The starting design is a helical minibinder of 65 residues that lies across strands and loops of an SMI1/KNR4 family protein from Nocardia.

Target: MSRESADARQDELFRLIWDAMVEAAPPDWLRLDLMYMSVGDATELTLWGAWHEPELRSLDVPEPVELALQELRSTMYKPGEGTWFAARFYLTAPRQEFVIFDFDNDPAFENPIDPSEWRRDIALYPRDPQFVQKWLRELLT

Starting design: DRLLRFISWFSDFVGADEGFDTEKAEELVKNGKYEEAKKLMKDFVKENYNSKELLERIEKYFSSQ

Folding the sequences together gives this model.
Amino acid sequence: MSRESADARQDELFRLIWDAMVEAAPPDWLRLDLMYMSVGDATELTLWGAWHEPELRSLDVPEPVELALQELRSTMYKPGEGTWFAARFYLTAPRQEFVIFDFDNDPAFENPIDPSEWRRDIALYPRDPQFVQKWLRELLT
Amino acid sequence: DRLLRFISWFSDFVGADEGFDTEKAEELVKNGKYEEAKKLMKDFVKENYNSKELLERIEKYFSSQ
Repeated sequence: MSRESADARQDELFRLIWDAMVEAAPPDWLRLDLMYMSVGDATELTLWGAWHEPELRSLDVPEPVELALQELRSTMYKPGEGTWFAARFYLTAPRQEFVIFDFDNDPAFENPIDPSEWRRDIALYPRDPQFVQKWLRELLT
Repeated sequence: DRLLRFISWFSDFVGADEGFDTEKAEELVKNGKYEEAKKLMKDFVKENYNSKELLERIEKYFSSQ
């Protein structure tokens, strides 16, 4: 896949994720927070919303969103530098969009994962030594 | 680190507009005072929201320590 085609596909995946978050939310939300973590075969995906009458609740994530996040993670791989472990998509009403990808920090899995998932992930998305943080090197040994 | 990253999410999504004391929660975790940090976060939720689901999530993050 060429760089121009990959950029276009990433834009499509971003749009899919943002649109699906809005569609999943009951009307009149103030903010929506999607968090995705992926290491090896281990994943966690949450979507939370906030409303007036101060209400906070989790929402069901539409099935295409996780597939889009998996593909986005793959297309954002930089040879020798890796890919991200966590992504956060944050919306504030009416539609201010903010996204962060975390390539460097231990993700906050609610359910701690087996170190073998880290070894599997690094085999799929190799990193040169300067891109392997001390905490990650310790997990891999 | 896992609890500190959860507190970061909590601060950004739950607490920022309502004045949650993020630095205190982080300090408590760094000093191993996990029950105090958990109470601080749960009390904030009870004071500002009515969300049993969020209270359960806080409990779960701290019980996995």

All structures and outcomes here are computed, and none has been confirmed by experiment.

On the binder's first helix, Trp9 and Phe13 settle against the target's strands around Asp33 and Trp48, Arg5 and Asp12 form salt bridges, and Arg2 reaches the target loop carrying Glu110. The binder's fourth helix also meets Trp48 and that loop. Each step mutates the incumbent, the best design so far.

Is E53K with Y61S predicted to leave the target bound more firmly? No, far less firmly. Binder Glu53 hydrogen-bonds to target Ser58, which lysine only grazes. Ser61 trades tyrosine's bond to the target's Ala108 backbone for one to Glu110, and binder Arg2 loses a backbone bond. Either mutation could be responsible.

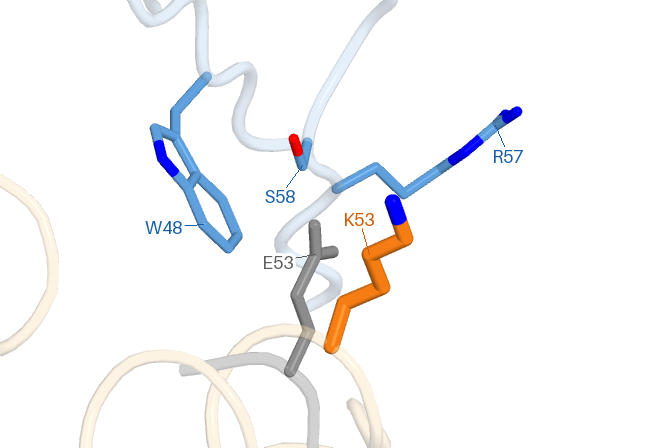
E53K beside target Trp48, Arg57 and Ser58, with the old side chain gray, the new one orange and target residues blue. Only one of the repeated predictions is pictured each time, with dashes for its possible hydrogen bonds; the text follows the consensus of the predictions, so the two can differ.

How does W9K with Y61V change predicted binding? It erodes it severely. Lys9 rests on target Met35, giving up tryptophan's hydrogen bond to Asp33 and packing on Trp48. Valine has no hydroxyl to offer the target's Ala108 backbone, and binder Arg2 also loses its bonds to that loop.

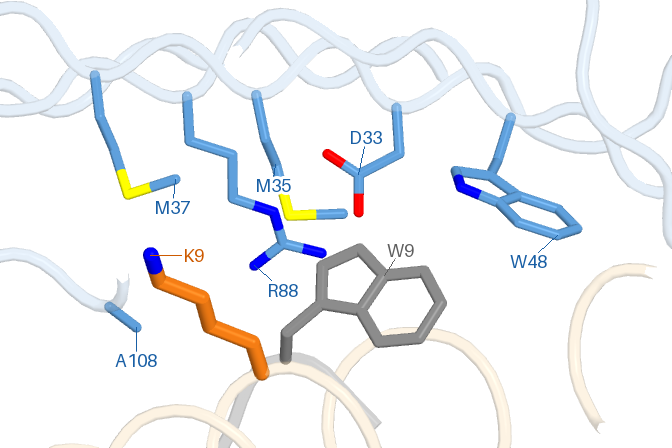
W9K among target Asp33, Met35 and Trp48.

Does K33D with E36K make the modelled association less stable? No, stability is about the same, and the incumbent stays. Neither position has lasting contact with the target before or after, which probably explains why reversing their charges matters so little.

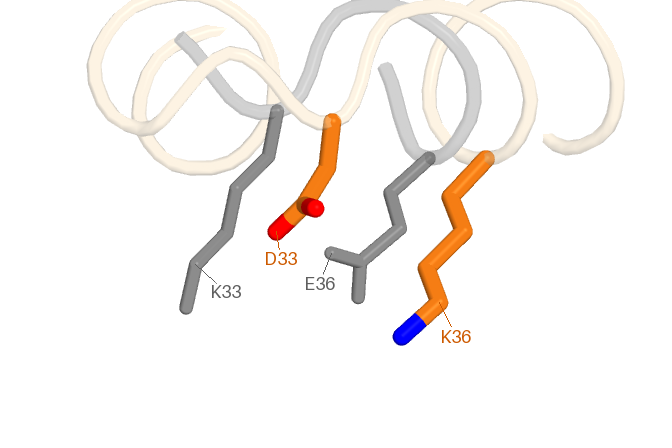
K33D and E36K, with no target residue near enough to draw.

Is the variant with F13Q and Y61K predicted to bind more tightly? No, binding is much weaker. Gln13 gains a hydrogen bond to target Asp33 but keeps only Leu56 from phenylalanine's broad packing. Lys61 forms a salt bridge with target Glu110, yet the new polar contacts seem a poor exchange for the aromatic rings.

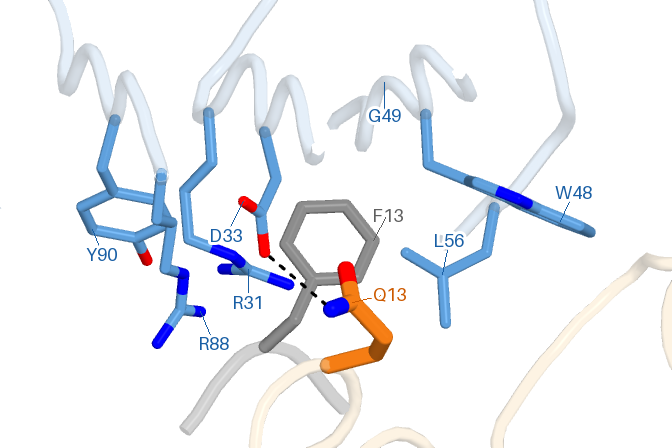
F13Q near target Arg31, Asp33, Trp48 and Leu56.

Would you expect F13K with E53D to loosen the binder's hold? Yes, the predicted hold loosens greatly. No reliable pose emerges, so the new contacts are unknown. Plausibly, lysine's charge suits the site beside target Arg31 poorly, while the shorter aspartate may struggle to reach target Ser58.

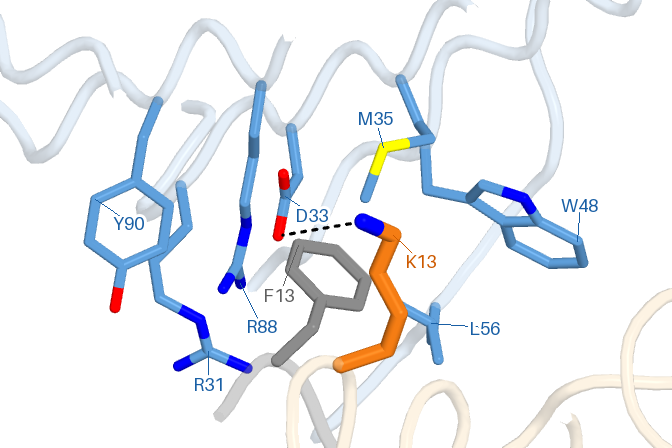
F13K near target Arg31, Asp33 and Trp48.

Might F13Y with K60Q secure the target more firmly in the model? No, much less firmly, and the binder cannot be placed with confidence. Tyrosine adds only a hydroxyl, though burying one can be costly. Glutamine also lacks the charge behind binder Lys60's salt bridge to target Glu110, so the cause remains open.

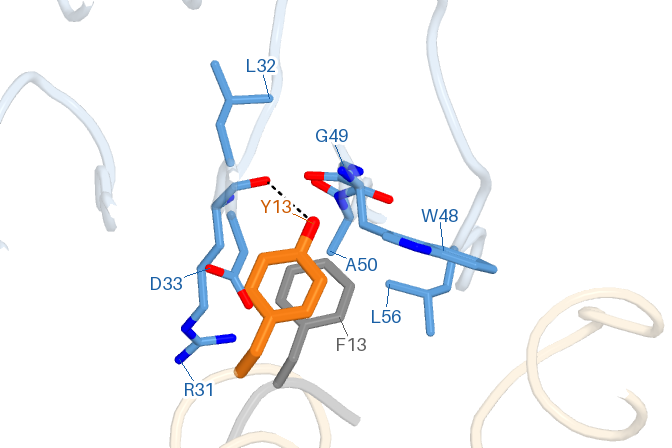
F13Y near target Arg31, Trp48 and Leu56.

What does R5H with F13W do to computed binding? It weakens it. Trp13 keeps phenylalanine's contacts and extends to target Leu32 and Ala50, so the larger ring appears to fit. His5 retains a bond to the target's Asp106 backbone but loses arginine's salt bridge to Asp102, a possible source of the decline.

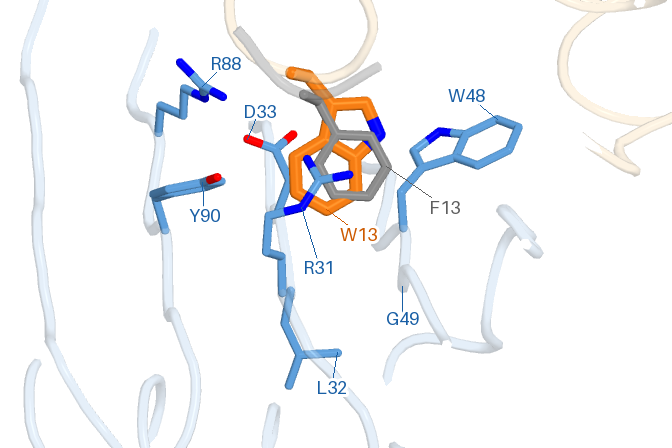
F13W near target Arg31, Leu32, Asp33 and Trp48.

Does W9I with F13W destabilize the predicted complex? Yes, considerably. Ile9 touches target Met35 instead of Trp48 and cannot hydrogen-bond to Asp33. Trp13 packs less widely than in the previous step, suggesting that its fit depends on having the binder's Trp9 alongside.

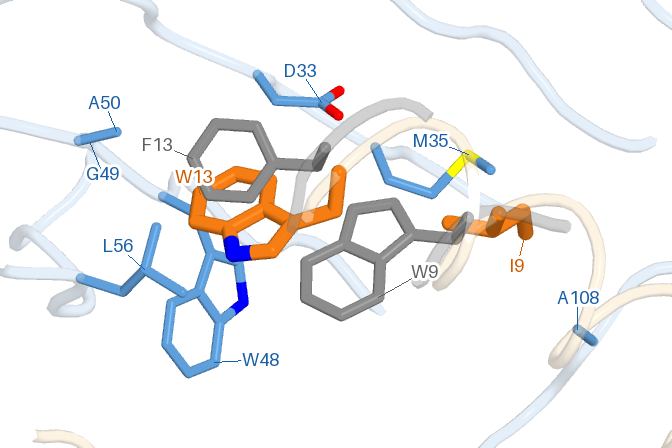
F13W and W9I among target Asp33, Met35, Trp48 and Leu56.

With F13A and Y61S, is the binder expected to bind more tightly than the incumbent? No, far more weakly, with no dependable pose. Alanine's methyl group presumably cannot cover the target surface between Arg31 and Trp48 as phenylalanine does, and serine removes the ring that lies on target Glu110.

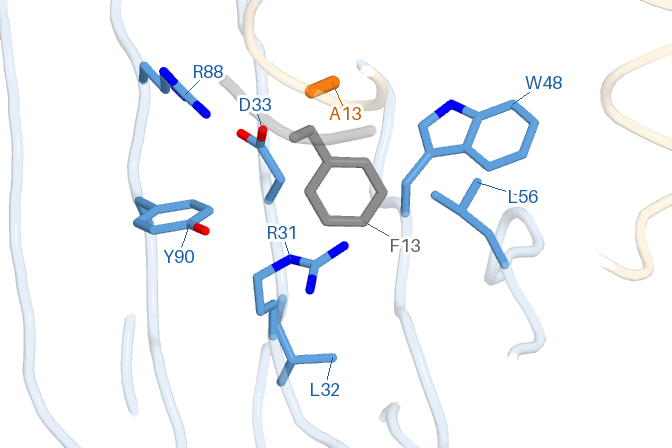
F13A near target Arg31, Trp48 and Tyr90.

Should L54M with R57H be expected to loosen the grip? No, the predicted grip tightens, and both mutations enter the incumbent. Met54 keeps leucine's contact with target Trp48 and also reaches Leu56, perhaps because it is longer and more flexible. His57 lies on Trp48, as arginine did. Elsewhere, binder Trp9 and Phe13 pack more widely, and binder Ser64 bonds to the target's Glu110 backbone. The credit belongs to the pair.

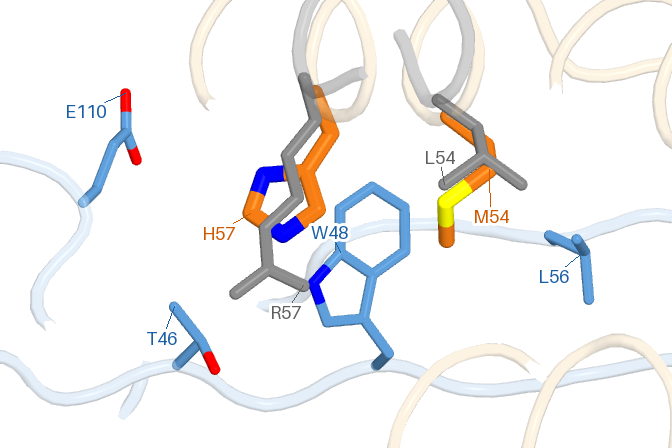
L54M and R57H beside target Thr46, Trp48, Leu56 and Glu110.

Does R2Q with E53R hold the target more firmly in the prediction? No, far less firmly, and the pose is uncertain. In the incumbent, Arg2 bonds to the target backbone at Phe109 and Glu110, and Glu53 to that of Ser58. Glutamine may fall short of the loop, while the new arginine would bring positive charge near target Arg57.

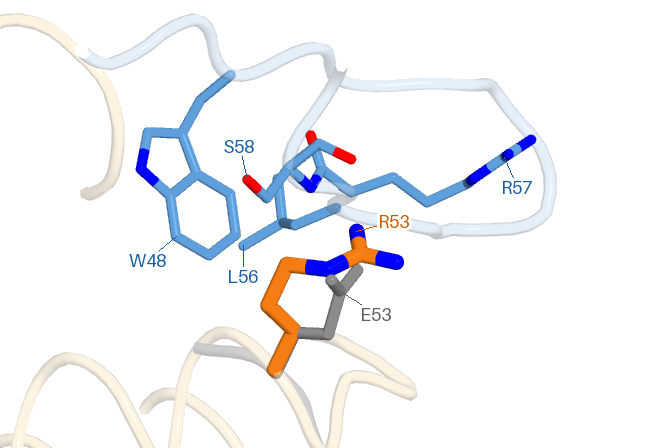
E53R laid onto the earlier design's pose, near target Trp48, Arg57 and Ser58.

How does modelled binding respond to R5G with S51L? It drops sharply. Gly5 gives up the links to target Asp102 and Asp106, and glycine also tends to destabilize helices. Leu51 packs against target Trp48 and Leu56 but cannot reproduce serine's hydrogen bond to the Leu56 backbone.

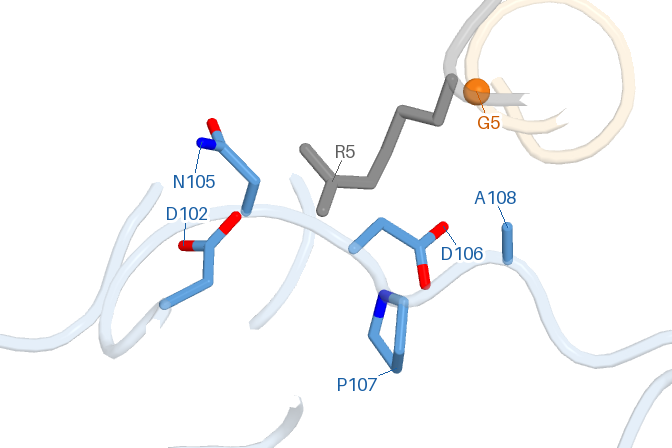
R5G beside target Asp102, Asp106 and Ala108.

Does F13L with N48I lower the computed stability of the association? Yes, greatly, leaving no trustworthy pose. Binder Asn48 only brushes target Pro54, whereas Phe13 packs extensively. Suspicion therefore falls on leucine, which is hydrophobic but lacks a flat ring, although this pairing cannot prove it.

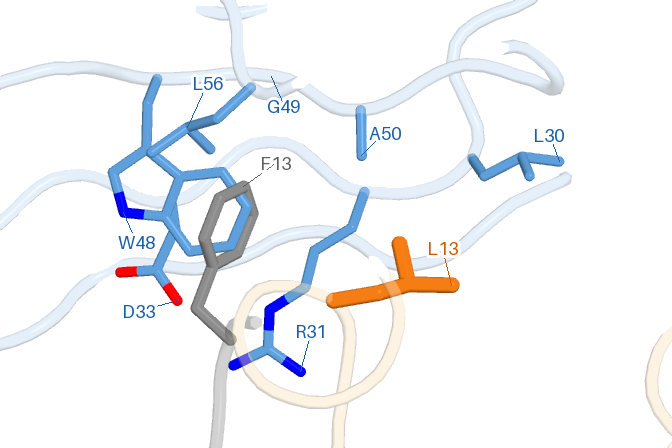
F13L near target Arg31, Trp48, Ala50 and Leu56.

Is tighter binding predicted for R2Q with R5E? No, much weaker binding, and the binder's placement is unresolved. Both arginines face an acidic stretch of the target. Removing their charges, and setting glutamate where a salt bridge to target Asp102 stood, probably turns attraction into repulsion.

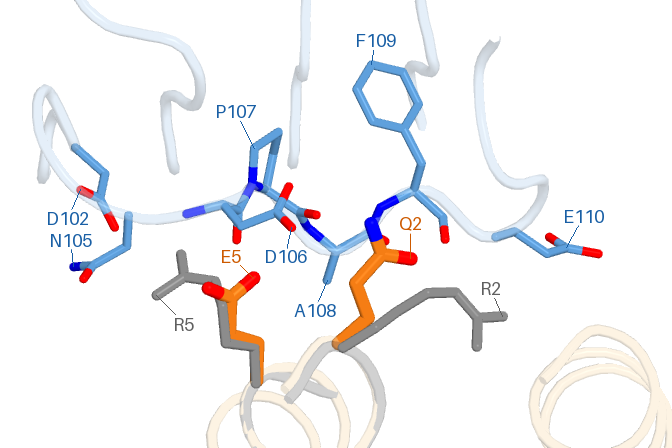
R2Q and R5E laid onto the earlier design's pose, near target Asp102, Asp106 and Glu110.

Would you expect Y49F with Y61I to slacken the hold? No, the predicted hold is essentially unchanged, so the incumbent remains. Phe49 loses the hydrogen bond to target Arg31 but still covers Pro54 and Leu56. Ile61 keeps only the packing on target Glu110, and binder Arg2 loses its backbone bonds. The contacts do not readily explain why these losses cost so little.

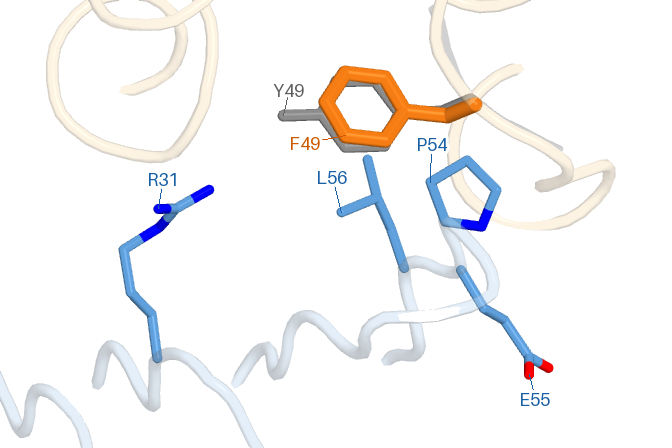
Y49F beside target Arg31, Pro54 and Leu56.

Could D12S with H57F give a firmer modelled complex? No, it is about as firm, and neither mutation is kept. Ser12 replaces a salt bridge to target Arg88 with a hydrogen bond, while Phe57 stays on target Trp48 and adds Thr46. Both may be tolerated, or their effects may cancel.

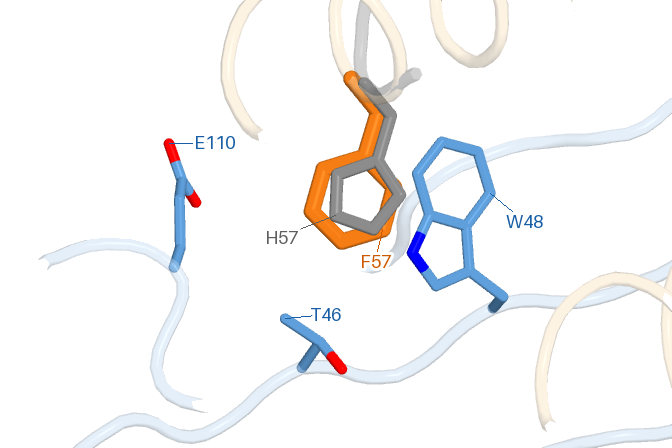
H57F beside target Thr46, Trp48 and Glu110.

What happens to predicted binding when W9K and Y61V are made on the present incumbent? It falls steeply again. Lys9 retains only target Met35, losing Asp33, Trp48 and Arg88, while binder positions 61 and 2 lose their bonds to the target's loop backbone. The revised fourth helix evidently cannot compensate.

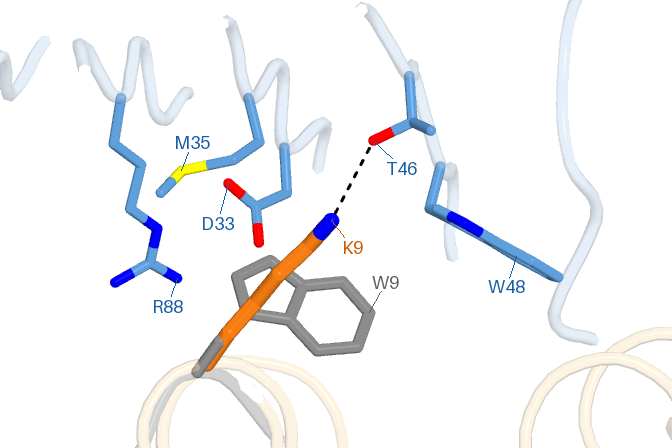
W9K among target Asp33, Met35, Trp48 and Arg88.

Does D1S with Y61R make the predicted association less stable? No, it becomes more stable, and this variant becomes the incumbent. Arg61 exchanges tyrosine's bond to target Ala108 for a salt bridge with Glu110. Ser1 only skims Ala108, but removing aspartate's charge near an acidic loop may help. Binder Arg5 also gains contacts with target Pro107 and Ala108, though binder Ser64 loses its bond. Neither mutation is tested alone.

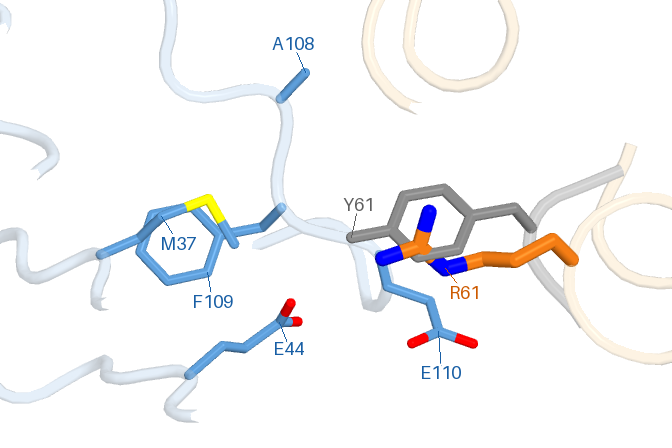
Y61R near target Glu44, Ala108 and Glu110.

Is the variant with R2T and Y49K computed to bind more tightly? No, binding is weaker. The short Thr2 touches only target Ala108, where arginine stretches along the loop to Pro112. Lys49 loses tyrosine's packing on target Pro54 and replaces its hydrogen bond to Arg31 with a nearby like charge, which is probably repulsive.

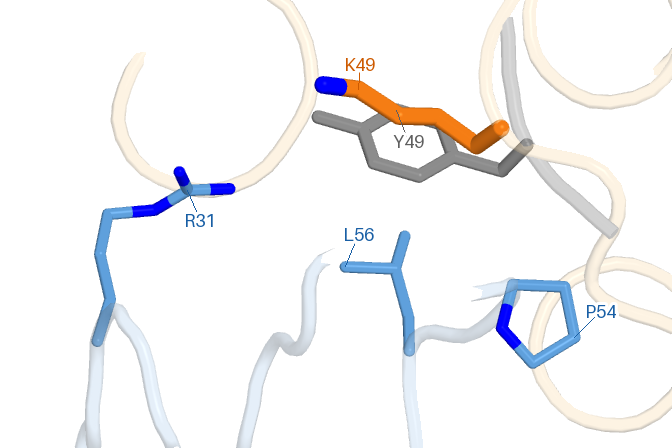
Y49K beside target Arg31, Pro54 and Leu56.

The best design overall carries D1S, L54M, R57H and Y61R. It is predicted to bind better than the start, with a confidently modelled interface.

Final design: SRLLRFISWFSDFVGADEGFDTEKAEELVKNGKYEEAKKLMKDFVKENYNSKEMLEHIEKRFSSQ

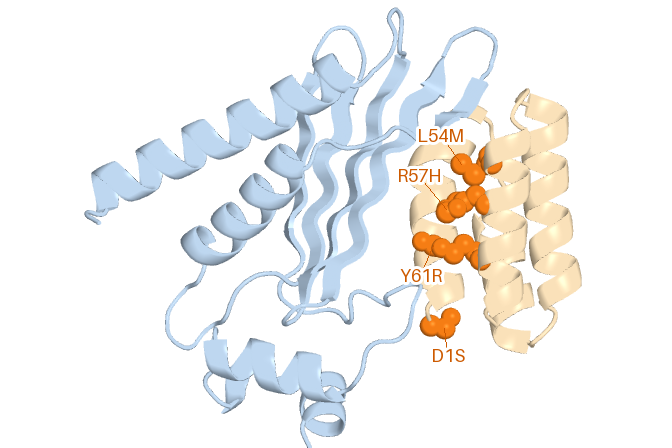
The final complex, with the target pale blue, the binder pale orange and side chains that differ from the start as orange spheres.

The predictions favor a binder that covers the target's strands with aromatic and hydrophobic side chains: Trp9 bonding to target Asp33, Phe13 spanning target Arg31, Trp48 and Leu56, and Met54 with a ring at position 57 against Trp48. Binder position 49 suits an aromatic ring, position 12 a polar partner for target Arg88, and Ser51 and Glu53 supply hydrogen bonds to the target's strand backbone. Toward the acidic region from target Asp102 to Glu110, they favor arginines at binder positions 2, 5 and 61.

They disfavor shrinking Phe13 or making it more polar, replacing Trp9, removing the first helix's contacting arginines, and placing positive charge at binder positions 49 or 53, near target arginines. Because the mutations come in pairs, each preference for a single position remains an inference.